Side-chain edits in a minibinder against a cyclic nucleotide-binding domain protein

The surface this binder covers is mostly helical, with aromatic and aliphatic side chains lying among polar and charged ones, and with strands and loops at one side. It belongs to a cyclic nucleotide-binding domain-containing protein from Bacteroidota, and the sequence shown may be just one domain.

Target sequence: MHAFLQHIAQFTTPSPPLVEELRQRAQHHHFGKHELLHAADTVCRRTYWIEQGLVRIYFDKDGKLVTDGFAAENAWMTSAYSFMRGEPDAYAIAAIEPTEAYSLGLDDLLYLFDRFHEMERFGRVIMSAQFIEQSERLNSLRFTSPAEKYQHFCAHYRPILGRLPLGMVASYLGITPETLSRVRAKG

The binder has 90 residues and meets this surface mainly through its second and third helices.

Starting binder sequence: SKTAKEVKEEIREHLKKANTPEEQKEELNEIIEVLVKLNDDINSEAVDGITDEVDEKIELASKSMAAVLAYLYGQISFDELEKVFEEILK

Predicted starting complex, target first:
């Protein structure tokens, strides 16, 4: 809880009443390695802040798992469309490492946004981070060279590169693990 | 999934409804949801390669998200956002 409040305090000045509401509404989670934070084809009802650990968001296309993104310490992870619309989607979120996280439900976020201007400002930070992650993913898709894809990926994910399984990085980049291995050897 | 043209029309219709400050908030939230869905569709469709249709969607998504971010950060007004979208949605 203290680390979660410190994270929020980096972007706004939470009033004592907001701090109390966050203590009551935020849920703490422990996820073991490979455990699901969110199952595919269900409604994503919570957004997750990663206190410690590493997670990915992915979907299954014809038996092939495709990784869309990663989140580590101090990052938020959500199946955004499902969360915003209250509809199931194809995305799953799973822990790559044992993970400690805090979560908030949509109804709690909407309540806090209506009551606390500083929480609404923080909500813009979360949305901006989501758009930045989506923009980086879109840029990755447009590179035609595996070497360029990997260079762009490293620039964005450098702090966690050593923690990511090669097969998941390859699935994110849309290249084979063999191709990725060759690109890494040359660079 | 929707074509890039259909997504452009959907965004255009939301902008038409955004006449008061309250409508601007509501319709911007709808546009954000459209863009989140567009991004998810791109990710699914790109698995089999980047077709011209997928590339058009990527360009639309990238430009639209950048415009929305500029507004959310207070760098442009809502009127300026509308002008930026006029160019994007051509």
């Amino acid at each position: 809880m203290h680390a979660f409040l410190q994270h929020i305090a980096q972007f706004t000045t939470p009033s004592p009443p907001l701090v109390e509401e966050l203590r009551q509404r935020a849920q703490h989670h422990h996820f073991g390695k490979h455990e699901l934070l969110h199952a595919a084809d269900t409604v994503c009802r919570r957004t997750y802040w990663i206190e410690q650990g590493l997670v990915r968001i992915y979907f299954d296309k014809d038996g092939k798992l495709v990784t869309d993104g990663f989140a580590a310490e101090n990052a938020w992870m959500t199946s955004a469309y499902s969360f915003m619309r209250g509809e199931p989607d194809a995305y799953a979120i799973a822990a790559i490492e044992p993970t400690e996280a805090y979560s908030l439900g949509l109804d709690d976020l909407l309540y806090l946004f209506d009551r606390f201007h500083e929480m609404e400002r923080f909500g813009r930070v979360i949305m901006s981070a989501q758009f930045i992650e989506q923009s980086e993913r879109l840029n990755s898709l447009r590179f035609t060279s595996p070497a360029e894809k990997y260079q762009h990926f490293c620039a964005h994910y450098r702090p966690i590169l050593g923690r990511l399984p090669l097969g998941m990085v390859a699935s994110y980049l849309g290249i084979t693990p063999e191709t990725l291995s060759r690109v890494r050897a040359k660079g | 999934s929707k074509t890039a043209k259909e997504v452009k029309e959907e965004i255009r219709e939301h902008l038409k409804k955004a006449n008061t400050p309250e409508e601007q908030k509501e319709e911007l939230n709808e546009i954000i949801e459209v863009l989140v869905k567009l991004n998810d569709d791109i990710n699914s469709e790109a698995v089999d390669g980047i077709t011209d249709e997928v590339d058009e969607k990527i360009e639309l998504a990238s430009k639209s998200m950048a415009a929305v971010l500029a507004y959310l950060y207070g760098q442009i007004s809502f009127d300026e956002l509308e002008k930026v979208f006029e160019e994007i949605l051509k």

Every structure here, and every gain, loss or lack of change, is a computed estimate rather than a measurement. Each design is made from and compared with the reference, meaning the best design so far, which at first is the starting binder.

1. What does V36->F do in the binder's second helix? It is predicted to be strongly beneficial. Valine touches only target A80 and Y81, whereas phenylalanine keeps both and reaches M84, M127, Q130, F131 and Q134. The gain in this setting probably comes from the ring spanning a largely nonpolar site between two helical stretches of the target. Binder E59 also gains a salt bridge with target R142. This design becomes the reference.

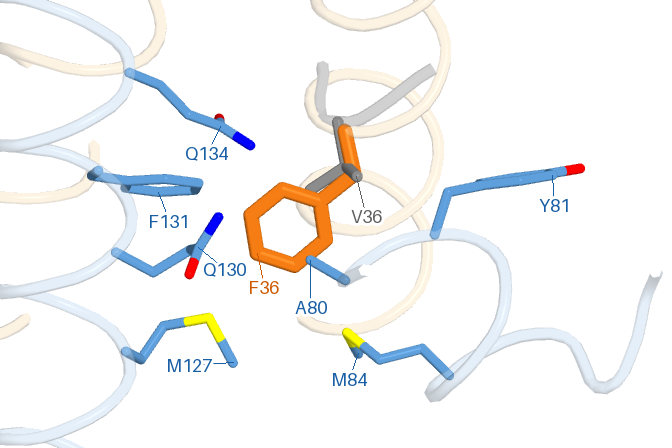
V36->F, with the old side chain gray, the new one orange, and target A80, Y81, M84, M127, Q130, F131 and Q134 blue. In every panel, a dashed line is a polar contact in that particular model; the text goes by what most predictions agree on, which may be fewer bonds.

2. How do K25->E and K37->Y fare in the same helix? Together they are predicted to be strongly deleterious. In the reference, binder K25 forms a salt bridge with target E120, and binder K37 lies against target Y81. The variant cannot be placed reliably on the target, so its contacts are unknown. A glutamate facing E120 could be repelled, but neither edit is tested alone.

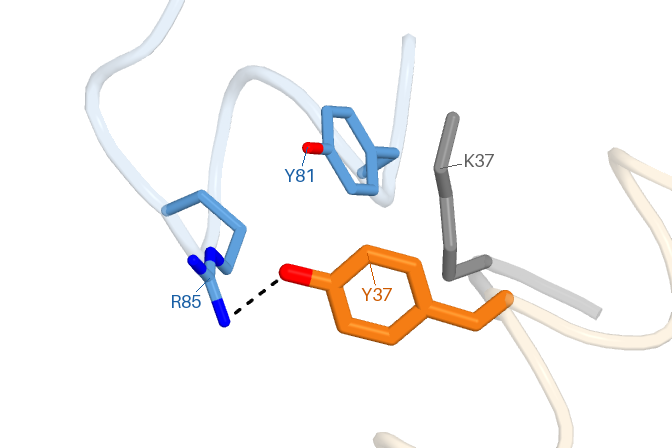
K37->Y beside target Y81 and R85.

3. What follows from N43->Q in the second helix and I50->S in the loop after it? The prediction is a strongly deleterious effect, with no dependable bound arrangement. Binder N43 originally touches target F59 and hydrogen-bonds to D68 and R137, while binder I50 only grazes target L141. A longer amide may misalign those bonds, and serine offers less nonpolar surface, though both explanations are inferences.

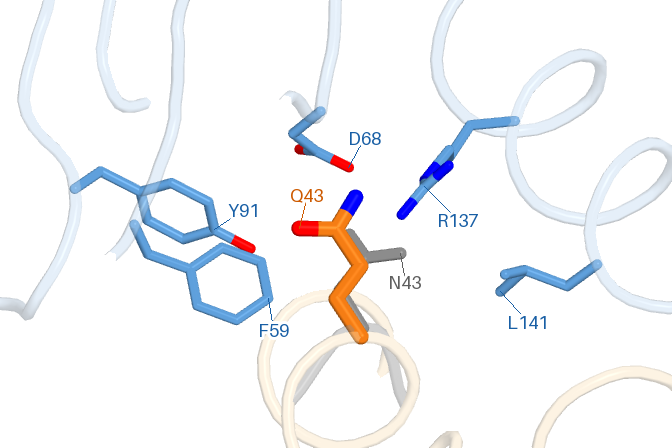
N43->Q, with the variant overlaid on the earlier design's pose, among target F59, D68, Y91, R137 and L141.

4. Does P21->G, early in the second helix, make a difference? It is predicted to be neutral. Neither residue has a lasting contact with the target, which may be why the swap is tolerated. Elsewhere, binder N43 loses its hydrogen bond to target R137 and binder M65 leaves target S135, at no evident cost. The reference keeps proline.

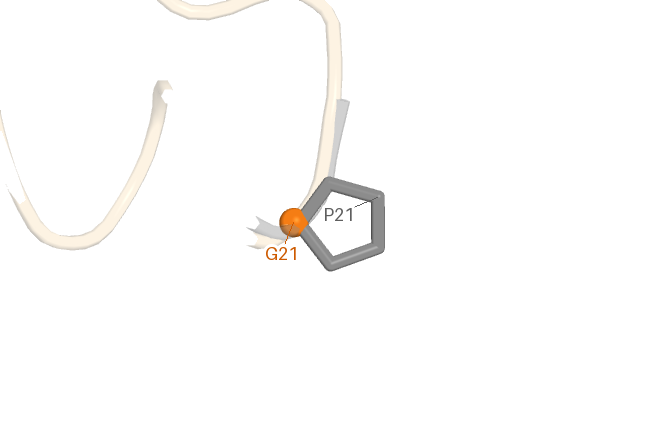
P21->G, with no target residue near enough to be drawn.

5. What happens with D40->E in the second helix and L69->V in the third? This pair is predicted to be beneficial. Glutamate gives up aspartate's hydrogen bond to target Y91 but rests against Y81, D89 and Y91, still close to the like charge of D89. Valine keeps target S128 and F131 while letting go of I132, and binder S62 gains a hydrogen bond to target N139. Longer reach at one position and less bulk at the other may seat the helices better. Both edits enter the reference.

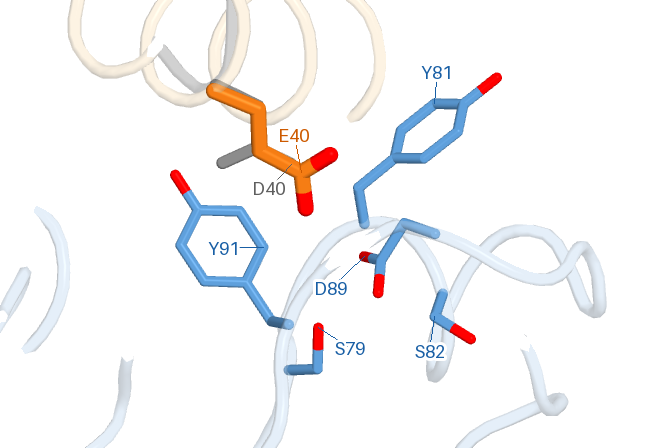
D40->E among target S79, Y81, S82, D89 and Y91.

6. And if E40->D is combined with V69->F? A strongly deleterious result is predicted. Aspartate recovers the hydrogen bond to target Y91 but no longer lies against Y81. Phenylalanine touches target S128 and I132 and misses F131, while binder F36 loses target Q130 and Q134. The large ring may shift the neighbouring packing, although the two edits share this outcome.

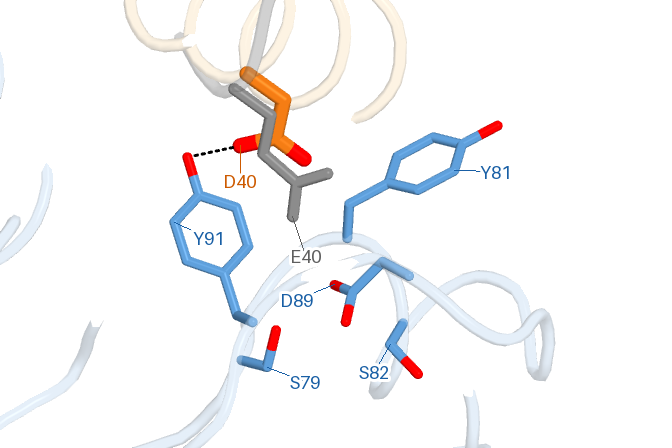
E40->D with target S79, Y81, S82, D89 and Y91.

7. What is the effect of D48->F, near the end of the second helix? The edit is predicted to be neutral. A salt bridge with target K61 gives way to packing against the same lysine, and binder S44 loses its backbone hydrogen bond there. Lysine has a hydrocarbon stem as well as a charge, so one kind of contact may replace the other. D48 stays.

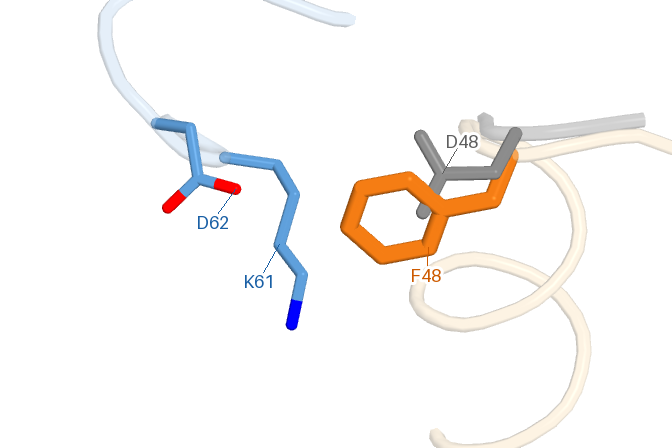
D48->F near target K61 and D62.

8. How does the binder respond to E40->A with N43->M? The combination is predicted to be neutral and is not carried forward. Alanine retains only target Y91 but removes the negative charge beside D89. Methionine trades asparagine's hydrogen bonds to target D68, Y91 and R137 for packing across F59, D68, R137, L138 and L141. Broader packing and relief of repulsion may offset the lost bonds.

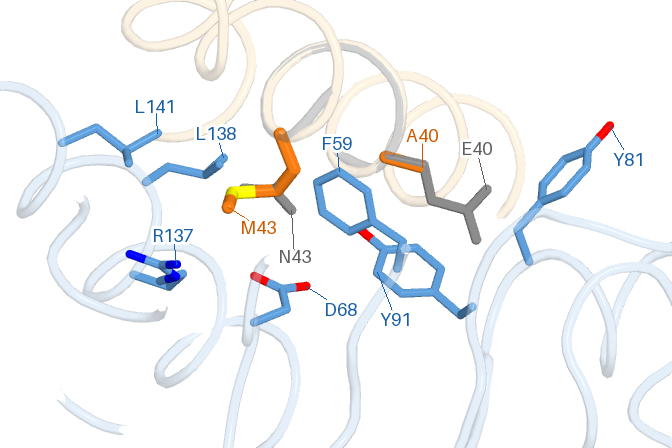
N43->M and E40->A with target F59, D68, Y81, Y91, R137, L138 and L141.

9. What about S44->P in the second helix and M65->Q in the third? They are predicted to be strongly deleterious. Proline keeps the backbone hydrogen bond to target K61 and adds contact with F59. Where methionine lies along target F131, Q134 and S135, glutamine touches F131 and hydrogen-bonds to S135. These contacts hardly explain so large a drop. Proline may strain its helix, or a polar amide may suit the F131 surface poorly.

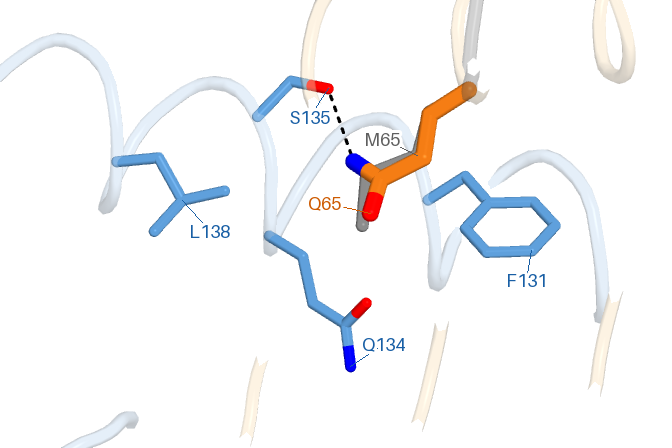
M65->Q against target F131, Q134, S135 and L138.

10. What comes of I50->F in the loop and D55->F in the third helix? The design is predicted to be strongly deleterious. Binder F50 meets target L141 just as isoleucine does, with no new partner. Binder F55 forfeits the salt bridge to target R142 and only brushes that residue and L141. Losing a charge pair with little packing in return is a plausible cause.

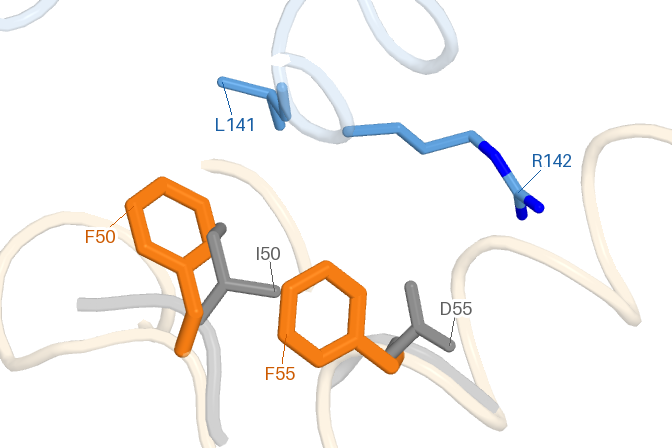
I50->F and D55->F beside target L141 and R142.

11. Where does E40->Q lead when paired with A61->L in the third helix? The predicted effect is deleterious. Glutamine keeps glutamate's packing and hydrogen-bonds to target D89, while leucine firms up a marginal contact with target L138. Both look reasonable locally. However, binder I50 loses target L141 and binder S62 loses its bond to target N139, so the cost may lie in a shift nearby.

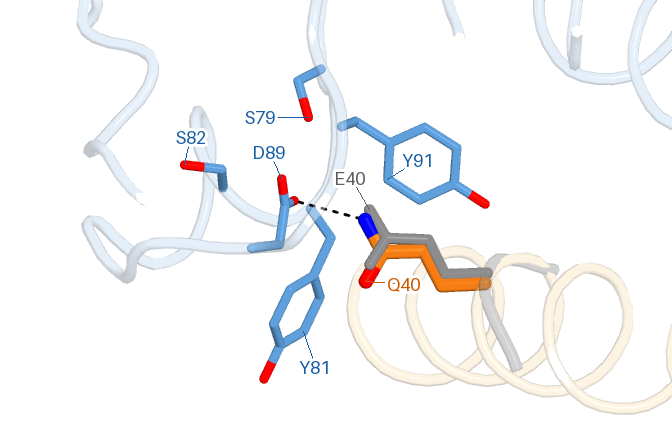
E40->Q among target S79, Y81, S82, D89 and Y91.

12. How do E40->Y and V69->H compare with the reference? They are predicted to be strongly deleterious. Tyrosine lies against target A90 and Y91, leaving Y81 and D89. Histidine hydrogen-bonds to target S128 and touches I132, but gives up F131. Binder I32 also loses target M127, and binder F36 and N39 lose target Q134. The new hydrogen bonds apparently do not repay the lost packing.

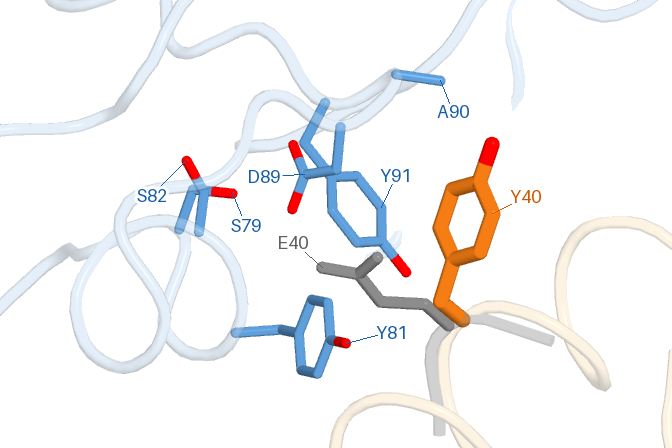
E40->Y with target S79, Y81, S82, D89, A90 and Y91.

13. What do F36->M and A61->V do together? A strongly deleterious effect is predicted. Methionine holds target A80, Y81, M84 and F131 but misses M127, Q130 and Q134, which the ring reaches. Valine settles against target L138, and binder S62 again loses its bond to target N139. Reduced coverage at position 36, a helix-disfavouring branched residue at 61, or both could be responsible.

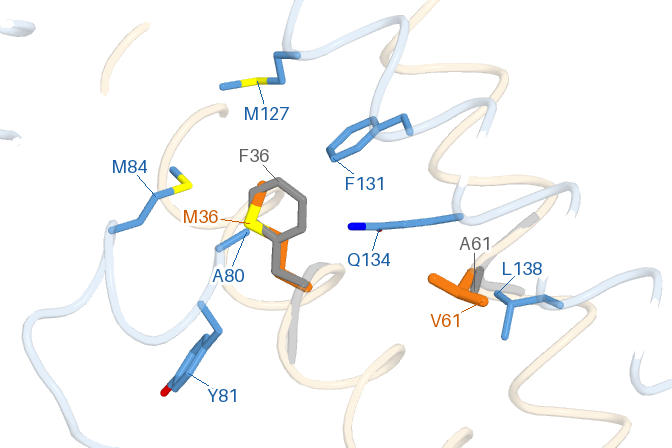
F36->M and A61->V with target A80, Y81, M84, M127, F131, Q134 and L138.

14. What if the charges change, through E40->K and V69->E? This is predicted to be strongly deleterious. Lysine keeps contact with target Y81, D89 and Y91 and removes the like-charge pairing, yet forms no salt bridge. Glutamate at binder position 69 touches target S128 and I132 and loses F131. Placing a charge in those fairly nonpolar surroundings may be costly, though it is not tested separately.

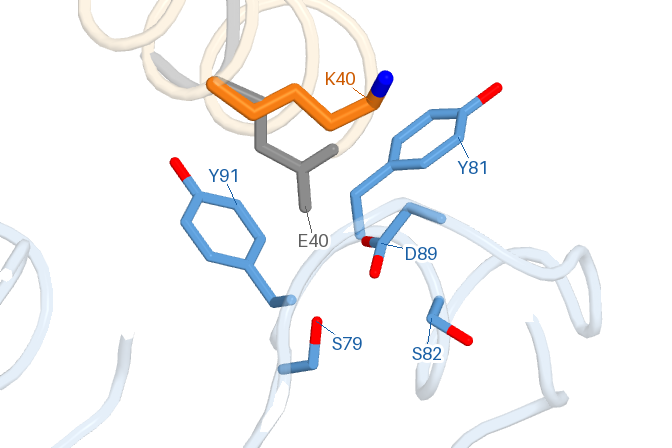
E40->K near target S79, Y81, S82, D89 and Y91.

15. How does F36->S fare alongside E40->M? The pair is predicted to be neutral. Of the ring's many target partners, serine keeps only Y81. Methionine covers target Y81, D89 and Y91 as glutamate does, without the charge, and might compensate. Still, the contacts do not explain why losing the ring costs so little here. The reference retains F36 and E40.

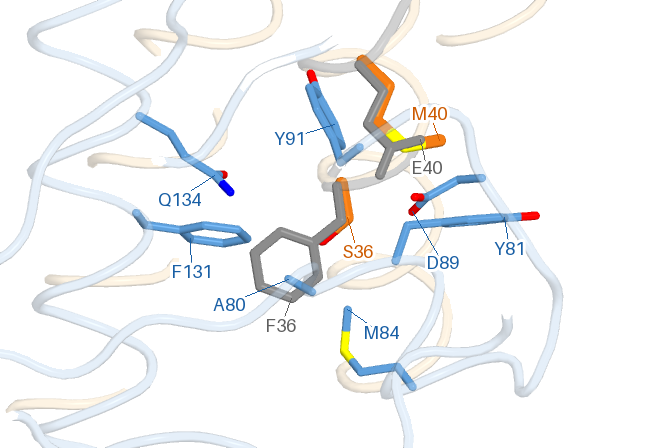
F36->S and E40->M with target A80, Y81, M84, D89, Y91, F131 and Q134.

16. Does L72->N in the third helix change anything? The prediction is neutral. Leucine rests on target R124 and M127, whereas asparagine keeps R124, drops M127 and hydrogen-bonds to S128. This mixed patch seems to accept either a nonpolar or a polar partner. Leucine remains in the reference.

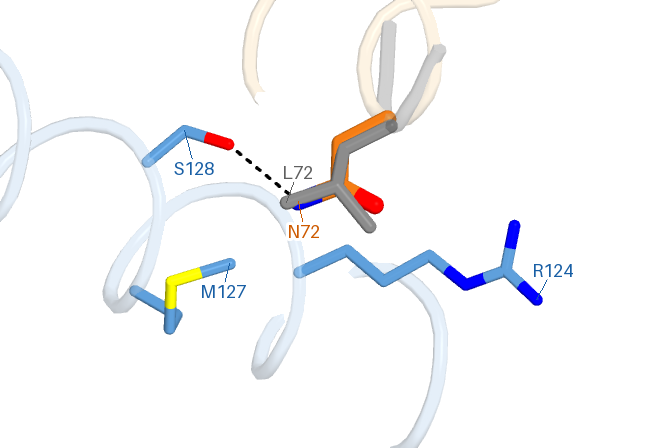
L72->N beside target R124, M127 and S128.

17. What results from F36->N with I50->F? The edits are predicted to be strongly deleterious, and no trustworthy model of the complex emerges. Asparagine puts a polar amide where the ring meets target M84, M127 and F131, and phenylalanine enlarges the residue facing target L141. Since serine at binder position 36 is tolerated in design 15, and F50 also appears in design 10, loss of the ring cannot simply take the blame.

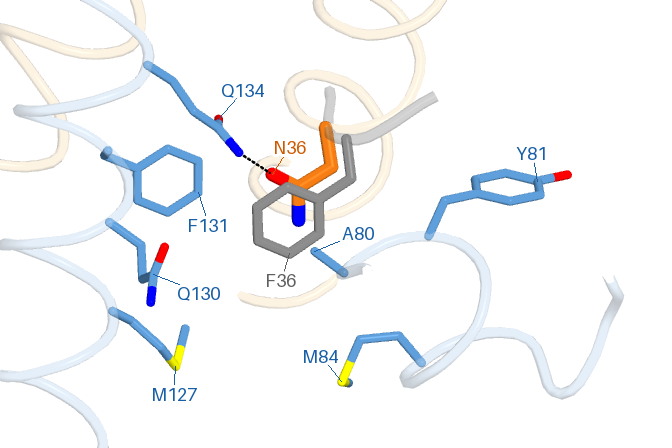
F36->N with target A80, Y81, M84, M127, Q130, F131 and Q134.

18. What happens with E33->I in the second helix and S62->Q in the third? They are predicted to be beneficial. Isoleucine gives up a salt bridge with target R85 and lies against Y81, M84 and R85, while binder E30 still pairs with that arginine. Serine bonds only to target N139, but glutamine hydrogen-bonds to S135, N139 and R142 and touches L138. Together these gains seem to outweigh the lost charge pairs, which include binder E59 with target R142. Both edits are kept.

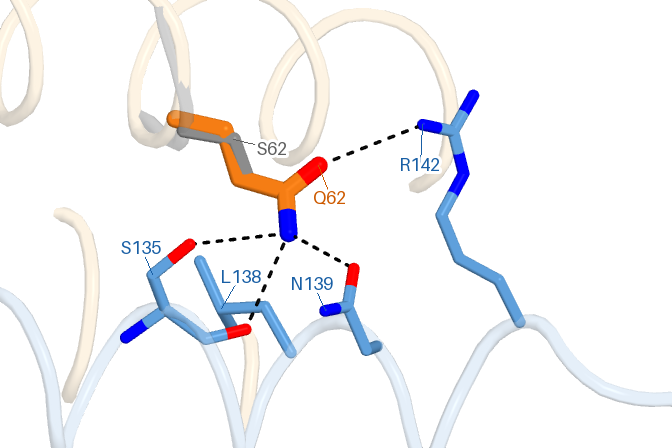
S62->Q among target S135, L138, N139 and R142.

Design 18 is the best overall and is predicted to be far better than the start. It carries E33->I, V36->F, D40->E, S62->Q and L69->V.

Final binder sequence: SKTAKEVKEEIREHLKKANTPEEQKEELNEIIIVLFKLNEDINSEAVDGITDEVDEKIELAQKSMAAVVAYLYGQISFDELEKVFEEILK

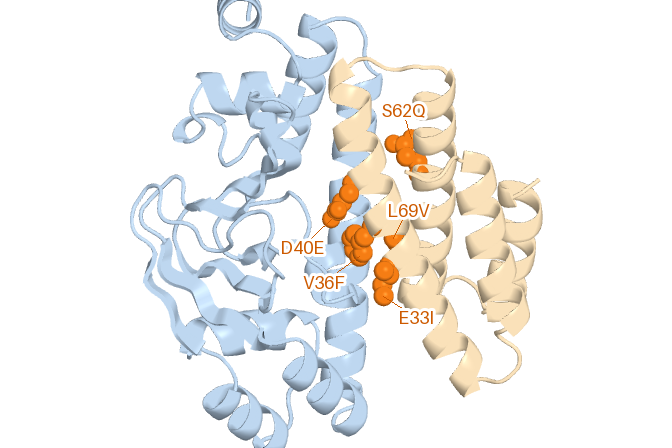
The whole final complex, with the target pale blue, the binder pale orange, and side chains that differ from the start as orange spheres.

What does this target want from a binder? The predictions favour a nonpolar core over target Y81, M84, M127 and F131, supplied by binder I32, I33, F36, M65 and V69. Phenylalanine at 36 is the only gain traced to a single edit, although serine there is tolerated alongside M40. Position 69 appears to suit a modest aliphatic side chain that stays on target F131.

Around that core, the predictions favour polar side chains that reach their partners: binder Q62 to target S135, N139 and R142, binder N43 to target D68, Y91 and R137, and binder E30 and D55 to target R85 and R142, respectively. Glutamate is retained at binder position 40, but its charge does not appear essential. Positions 48 and 72 tolerate a change of chemistry, as does 43 when methionine is paired with A40.

The predictions disfavour designs with aromatic or charged residues at binder position 69, larger residues at 61, proline at 44 with glutamine at 65, replacements for I50, or loss of the K25 or D55 salt bridge. Each of these cautions comes from paired edits, so it applies most firmly to the combinations tried.